The target is an OmpR/PhoB-type domain-containing protein from Alphaproteobacteria.

Target sequence: MILDPDRHLCKWKEQVVKLTVTEFLMIKALILRPGHVKSRDQLMDAAYGESVFLDDRTIDSHIKRLRRKFRVIDPDFDQIETLYGIGYRYGND

Starting binder sequence: DKEEILEYIIKQMYQLNFQFQDLLQNYLEDLGQEDAEEDEEFFKEQAQTLIEVSEIYKYYYNILLQ

Modelled complex:
């Protein structure tokens, strides 16, 4: 996966994936340390900053959309892992 | 200080607007997906929360301007 924050650019298998601002910030937080688990609270902080008024279930909805957007390009995309009761992880574990 | 409080309120209202736009964009992208009814109920709950909090900040902003 290629992320360029200065250009708000995400690529998967050489194809552009169109992400919202919050989706981009979430994927950026996940790939910063592949294999490390991010809780919903950590992902909320990454996406929205300190003043968050939305429920953390919003994170689950964003993960669903991220998976859908990558799977349009690559139906076998499985790099985002759910750890039930803990959070989410990016990596090949 | 009054100016610092007004500035804080304006920053919070900006964040509320950003989060509402994000919530609406996500809802519109999810239209026609299999879980549309559950997504609609979640959207209504979150939108109501954002509206209520926005009304609170608008109320205090107007009081401080008097």
């Amino acid at each position: 996966m290629i992320l360029d924050p200065d250009r708000h650019l995400c690529k998967w298998k050489e194809q552009v994936v169109k992400l919202t601002v919050t989706e981009f910030l979430m994927i950026k937080a996940l790939i910063l340390r592949p294999g490390h688990v991010k809780s919903r609270d950590q992902l909320m902080d990454a996406a929205y900053g300190e003043s968050v008024f939305l429920d953390d279930r919003t994170i689950d909805s964003h993960i669903k959309r991220l998976r859908r957007k990558f799977r349009v390009i690559d139906p076998d995309f499985d790099q985002i892992e759910t750890l039930y009761g803990i959070g989410y992880r990016y990596g090949n574990d | 200080d009054k100016e610092e409080i007004l500035e804080y309120i304006i920053k919070q209202m900006y964040q509320l607007n950003f989060q509402f736009q994000d919530l609406l964009q996500n809802y519109l992208e999810d239209l026609g997906q299999e879980d549309a009814e559950e997504d609609e109920e979640f959207f209504k709950e979150q939108a109501q929360t954002l509206i209520e909090v926005s009304e609170i900040y608008k109320y205090y902003y107007n009081i401080l301007l008097q």

All structures and binding outcomes here are computed, and none has been checked by experiment.

What does Gln12Ala do to the starting design, our first incumbent? In the binder's first helix, Gln12 hydrogen-bonds to target Ser51.

Prediction: The variant is predicted to bind worse. Alanine only grazes target Phe53, and binder Leu50 loses contact with that ring. A methyl group cannot hydrogen-bond, which probably contributes.

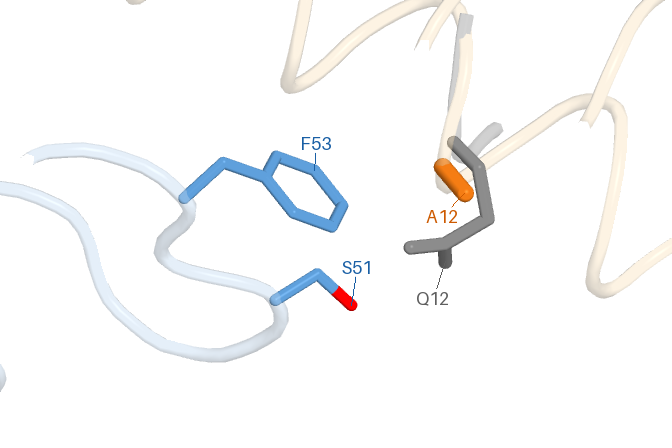
Gln12Ala near target Ser51 and Phe53, with the old side chain gray, the new one orange and target residues blue. Dashes in these pictures mark polar contacts in a single prediction; the text counts only contacts that most of the models share.

How does Leu16Val + Gln25Ser + Gln46His fare? Leu16 rests against target Phe53 and Gln25 against target Thr20. Gln46, in the second helix, touches target Asp55 and hydrogen-bonds to its backbone.

Prediction: A much weaker binder is expected. No reliable binding arrangement emerges, so the mutations cannot be judged separately.

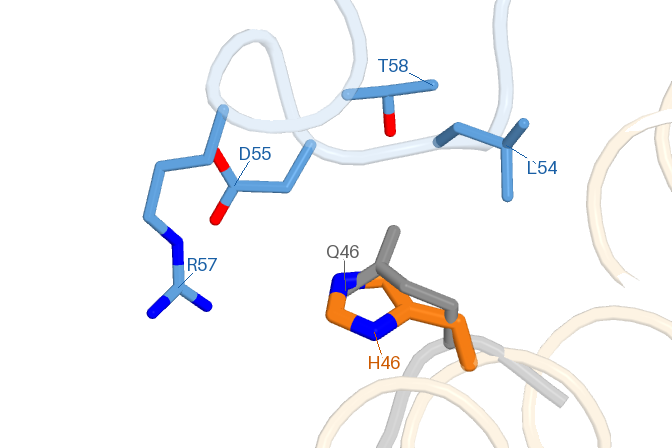
Gln46His near target Leu54, Asp55, Arg57 and Thr58.

What follows from Asn26Gly? This first-helix asparagine lies against target Arg65 and hydrogen-bonds to it through the binder's backbone.

Prediction: The modelled interface improves, and this variant becomes the incumbent. The backbone bond survives, binder Gln12 gains contact with target Phe53, and binder Phe18 loses target Thr22. Glycine usually destabilizes helices, but here shedding the side chain may let the helix settle more comfortably.

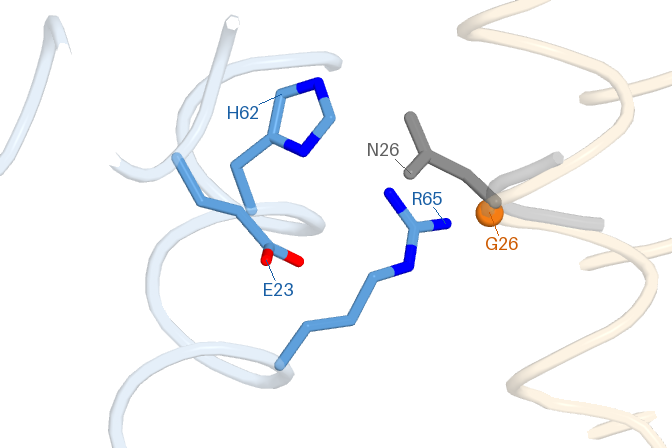
Asn26Gly near target Glu23, His62 and Arg65.

With Gly26 in place, what about Leu23Tyr + Gln25Ser + Gln46Met? The original residues touch target Leu54, Thr20 and Asp55, respectively.

Prediction: The combination is expected to hurt badly, and its placement on the target is uncertain. Tyrosine may crowd the interface, and methionine cannot replace glutamine's hydrogen bond, but neither explanation is tested alone.

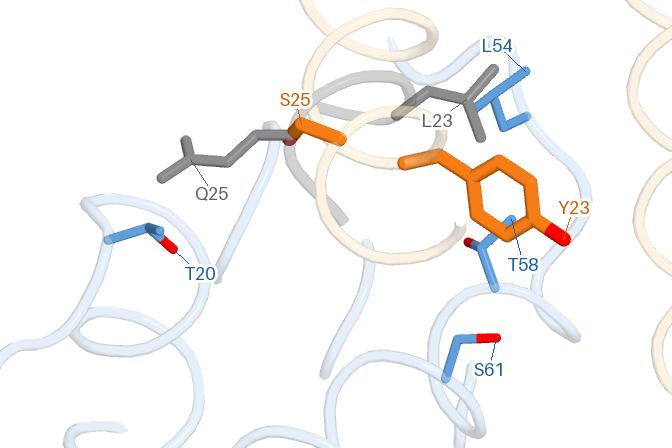
Leu23Tyr + Gln25Ser near target Thr20, Leu54, Thr58 and Ser61.

What is the effect of Val53Glu? The binder's valine, in the second helix, packs against target Phe53.

Prediction: The modelled interface deteriorates sharply. Glutamate still touches the ring, but binder Gln12 no longer does, and a new hydrogen bond from binder Gln15 to the backbone of target Tyr48 fails to compensate. The likely cost is placing a charge, which prefers water, in a hydrophobic cluster.

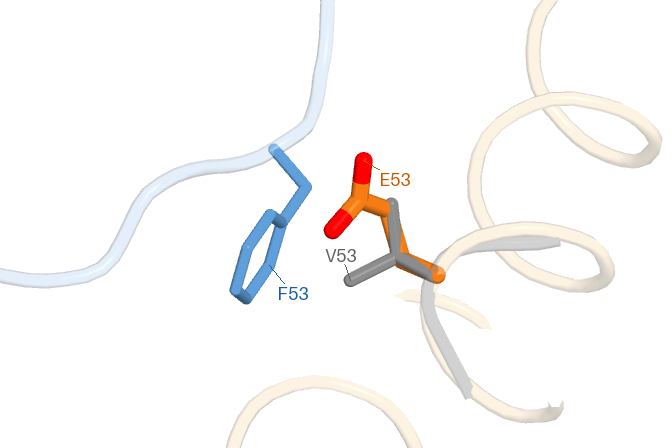
Val53Glu beside target Phe53.

Where does Leu16Ala + Asp22Tyr + Tyr57Leu lead? Binder Leu16 and Tyr57 both contact target Phe53, while Asp22 hydrogen-bonds to target Thr22, Tyr48 and His62.

Prediction: This variant is predicted to bind far worse, with no dependable docking. A bulky ring may disrupt aspartate's polar network, although the smaller side chains around target Phe53 could also matter.

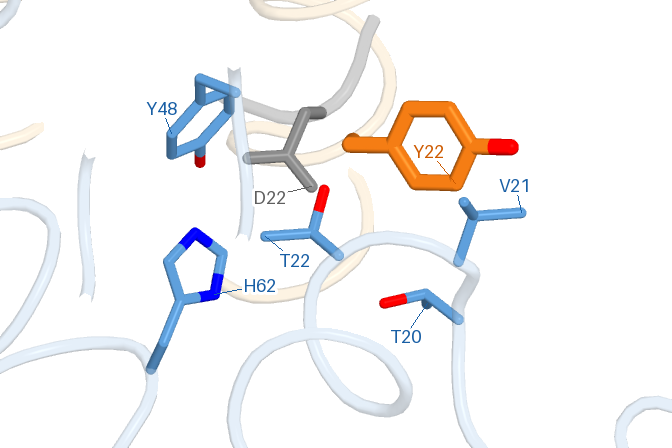
Asp22Tyr near target Thr20, Val21, Thr22, Tyr48 and His62.

How does the design respond to Leu16Trp + Asp30Lys + Gln33Lys? Leu16 touches target Phe53, Asp30 forms salt bridges with target Arg65 and Arg68, and Gln33, in the binder's loop, leans on that same Arg68.

Prediction: Expect a far weaker binder, whose position the model cannot settle. The lysines are plausibly repelled by the arginines, and tryptophan may be too large.

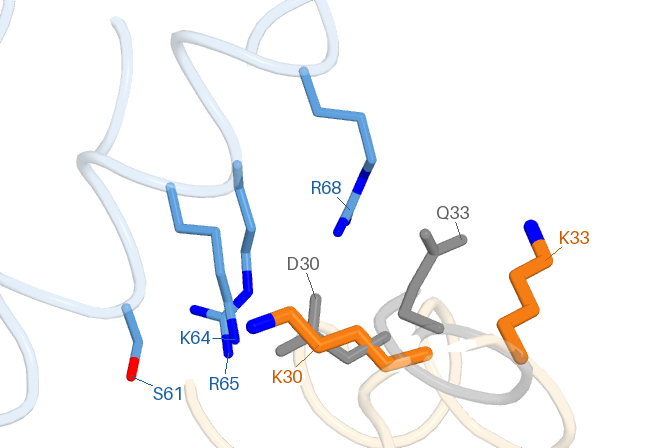
Asp30Lys + Gln33Lys, overlaid on the incumbent's pose, near target Ser61, Lys64, Arg65 and Arg68.

What does Gln12Arg bring? In the incumbent, Gln12 hydrogen-bonds to target Ser51 and touches target Phe53.

Prediction: The mutation is expected to hurt. Arginine bonds to and packs against the serine but leaves the ring, and binder Gln15 loses its hold on the serine. Taken with the alanine result, this suggests that glutamine's fit matters as well as its hydrogen bond.

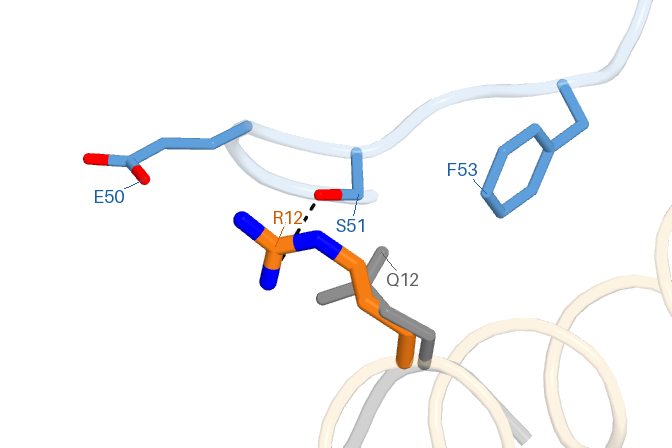
Gln12Arg near target Glu50, Ser51 and Phe53.

What comes of Phe18Met + Gly26Lys + Glu29Asp? Phe18 packs against target Tyr48, and Gly26's backbone bonds to target Arg65. Glu29 pairs with target Lys69 while lying near the like-charged target Glu23.

Prediction: The modelled interface deteriorates severely, leaving no trustworthy arrangement. Lysine brings bulk and positive charge toward the arginine, and aspartate has less reach than glutamate, but the blame cannot be divided.

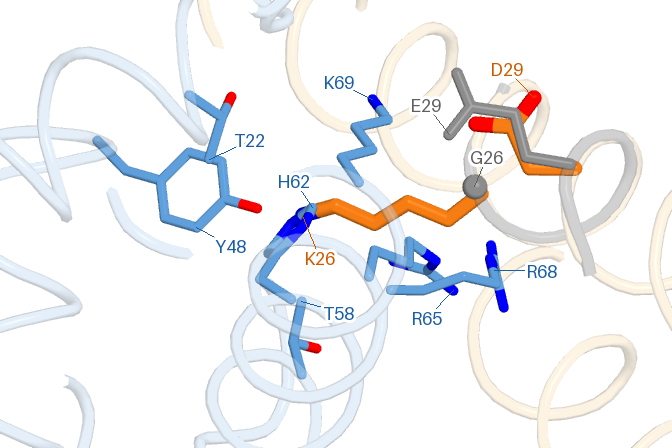
Gly26Lys + Glu29Asp, overlaid on the incumbent's pose, near target Thr22, Tyr48, Thr58, His62, Arg65, Arg68 and Lys69.

Does Gln33Thr make a difference? This loop glutamine rests on target Arg68.

Prediction: Binding is predicted to stay about the same, so the incumbent remains. Threonine keeps the contact, and binder Asp35 now also packs against target Lys64. Apparently a shorter neutral side chain suffices.

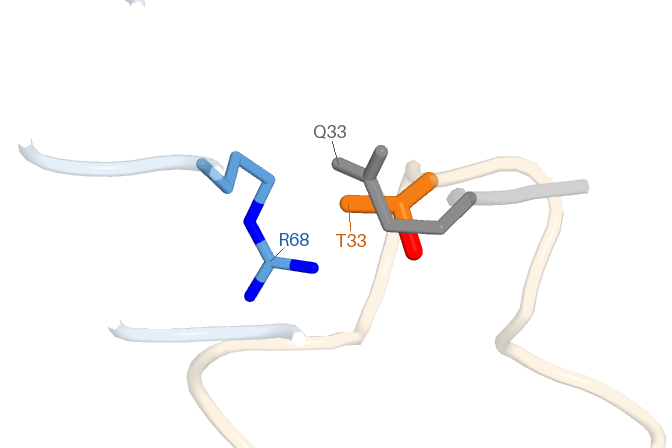
Gln33Thr beside target Arg68.

What happens with Gln33Asp + Phe42Asn + Leu50Tyr? Gln33 touches target Arg68. In the second helix, Phe42 lies across target Asp55, Arg57 and Thr58, and Leu50 meets target Phe53 and Leu54.

Prediction: The variant is predicted to bind much worse. Asp33 forms salt bridges with target Lys64 and Arg68, and Asn42 hydrogen-bonds to target Arg57, but Tyr50 makes no lasting contact. Lost hydrophobic packing probably outweighs the polar gains.

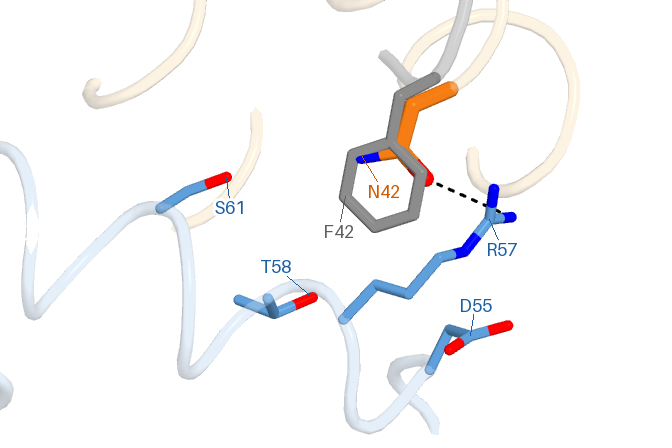
Phe42Asn near target Asp55, Arg57, Thr58 and Ser61.

How does Glu29Arg play out? Near the end of the first helix, Glu29 sits close to both target Glu23 and its salt-bridge partner, target Lys69.

Prediction: This single mutation is expected to hurt greatly, and no convincing complex forms. Attraction to the lysine, in a broadly positive patch, seems to matter more than repulsion from the glutamate.

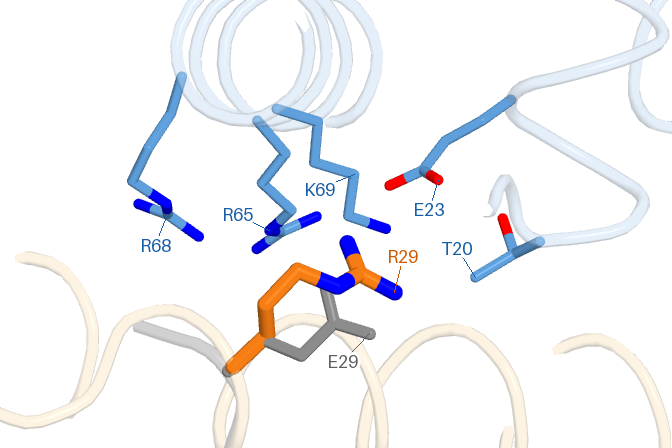
Glu29Arg, overlaid on the incumbent's pose, near target Thr20, Glu23, Arg65, Arg68 and Lys69.

What should we expect from Phe18Asn + Phe42Leu + Glu45Phe? Phe18 touches target Tyr48, Phe42 covers target Asp55, Arg57 and Thr58, and Glu45 forms a salt bridge with that arginine.

Prediction: A much weaker binder is expected, and it sits differently. Asn18 has no stable partner, Leu42 misses target Thr58, and Phe45 only brushes target Arg57. Binder Asp22 and Gln46 find new contacts, but Gln12 and Gln15 leave target Ser51. Losing aromatic packing and a charge pair together may explain the shift.

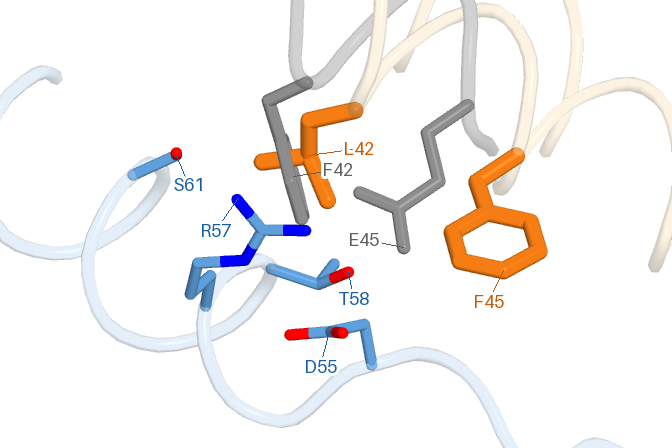
Phe42Leu + Glu45Phe near target Asp55, Arg57, Thr58 and Ser61.

How about Gln12Leu + Gln25Ser + Asp35Gln? Gln12 contacts target Ser51 and Phe53, Gln25 touches target Thr20, and Asp35, in the loop, pairs with target Lys64.

Prediction: The modelled interface deteriorates drastically, and the binder's placement is unresolved. Leucine cannot make the hydrogen bond, nor glutamine the salt bridge. Gln25Ser recurs in poor combinations but is never isolated.

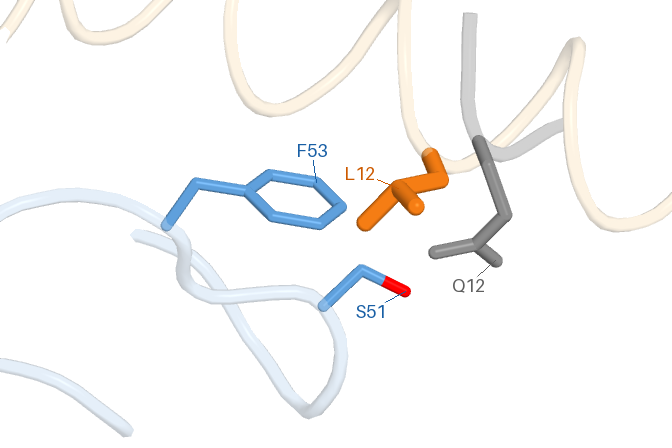
Gln12Leu, overlaid on the incumbent's pose, near target Ser51 and Phe53.

What does Glu45Gly do? This second-helix glutamate forms a salt bridge with target Arg57.

Prediction: The variant is predicted to bind far worse, without a credible docked structure. Glycine removes the charge pair and may also loosen the helix.

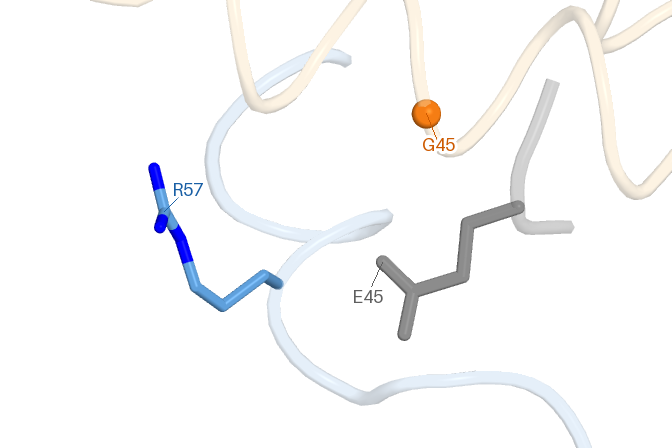
Glu45Gly beside target Arg57.

What results from Gly26Met + Gln33Asn + Leu50Ile? Gly26 bonds to target Arg65 through its backbone, Gln33 touches target Arg68, and Leu50 contacts target Phe53 and Leu54.

Prediction: This set is expected to hurt considerably. Met26 packs against target Thr58, His62 and Arg65, but the backbone bond disappears. Asn33 scarcely reaches target Arg68, Ile50 keeps only target Leu54, and binder Glu45 loses its salt bridge. Methionine may wedge the surfaces apart, though the other mutations could contribute.

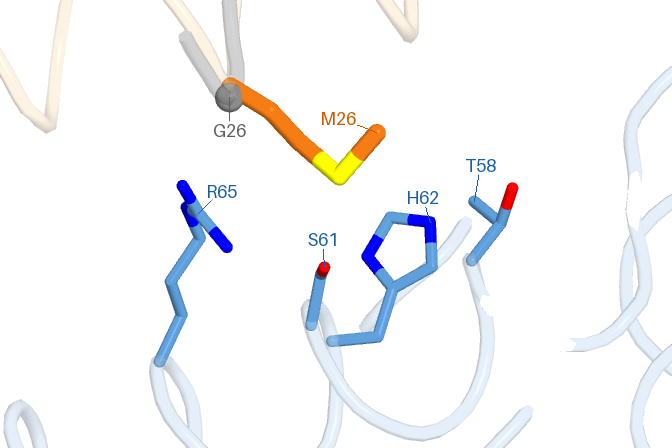
Gly26Met near target Thr58, Ser61, His62 and Arg65.

Where does Tyr27Arg + Lys58Ser + Tyr60Leu take the design? Tyr27, in the first helix, just skims target Arg65, while Lys58 and Tyr60, in the second, have no persistent target contact.

Prediction: A stronger binder is expected, and it becomes the incumbent. The new residues engage the target as little as the old ones. Binder Gln46 gains contact with target Leu54 as binder Leu23 loses it. The contacts do not explain the gain, and no single mutation can be credited.

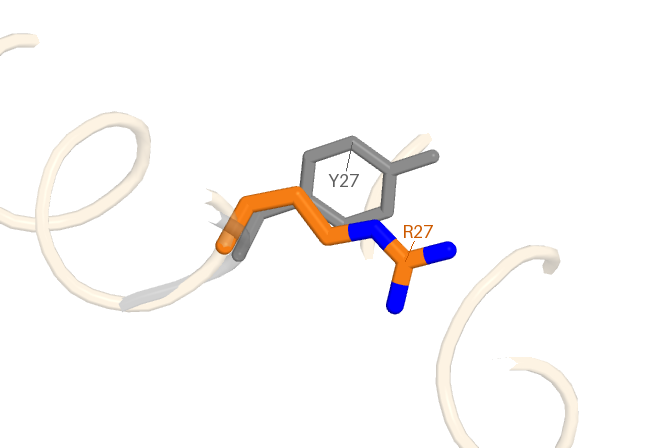
Tyr27Arg, with no target residue close enough to be drawn.

On this new incumbent, how does Gln15Ser + Leu16Ala + Phe42His perform? Gln15 touches target Ser51, Leu16 target Phe53, and Phe42 target Asp55, Arg57 and Thr58.

Prediction: The modelled interface is essentially as good as before, and the incumbent stays. Ser15 hydrogen-bonds to the backbone of target Ser51, and Ala16 still touches target Phe53. His42 packs against target Arg57 and, along with binder Gln46, hydrogen-bonds to target Asp55. New polar contacts may offset the reduced bulk.

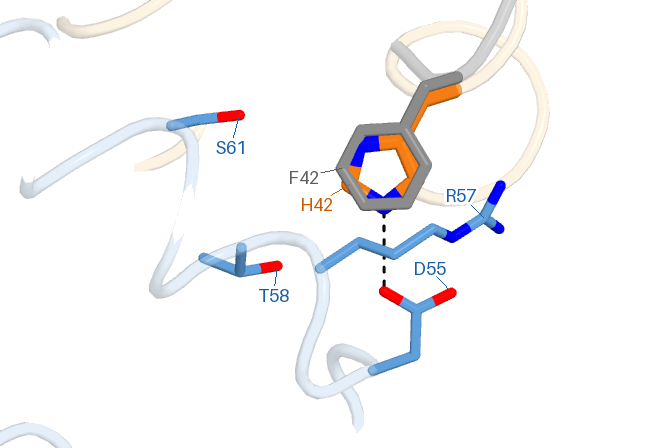
Phe42His near target Asp55, Arg57, Thr58 and Ser61.

The best design overall carries Asn26Gly + Tyr27Arg + Lys58Ser + Tyr60Leu. It is predicted to bind far better than the start, with a confidently modelled interface.

Final binder sequence: DKEEILEYIIKQMYQLNFQFQDLLQGRLEDLGQEDAEEDEEFFKEQAQTLIEVSEIYSYLYNILLQ

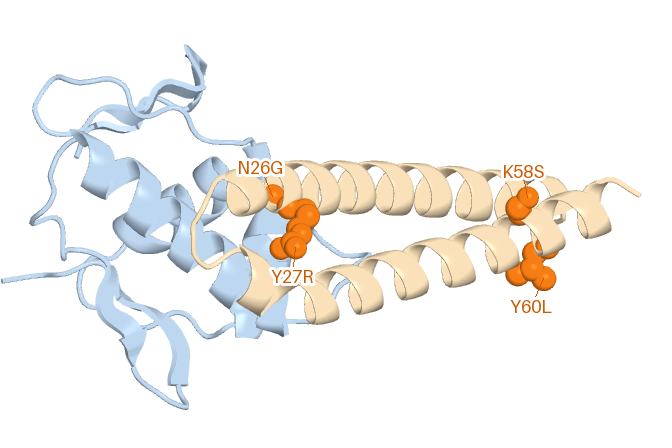
The final complex, with the target pale blue, the binder pale orange and side chains that differ from the start as orange spheres.

The predictions favor a hydrophobic cradle for target Phe53, formed by binder Leu16, Leu50, Val53 and Tyr57, with no negative charge at binder position 53. Alanine at 16 is tolerated in one combination. Beside the cradle, glutamine is preferred at binder position 12. The best model also keeps binder Gln19 and Gln46 hydrogen-bonded to the backbone of the target's loop, and binder Asp22 to target Thr22, Tyr48 and His62. Aromatic rings appear to suit binder positions 18 and 42, though support for these polar and aromatic roles comes only from contacts and combined mutations.

Against the target's positive surface, the predictions favor acids: binder Glu29 for Lys69, Asp30 for Arg65 and Arg68, Asp35 and Asp39 for Lys64, and Glu45 for Arg57. The evidence is most direct at 29 and 45. They also favor glycine at binder position 26 and accept glutamine or threonine at 33. They argue against bulk at 26, reversing the acidic charges, and trading hydrophobic packing for extra salt bridges.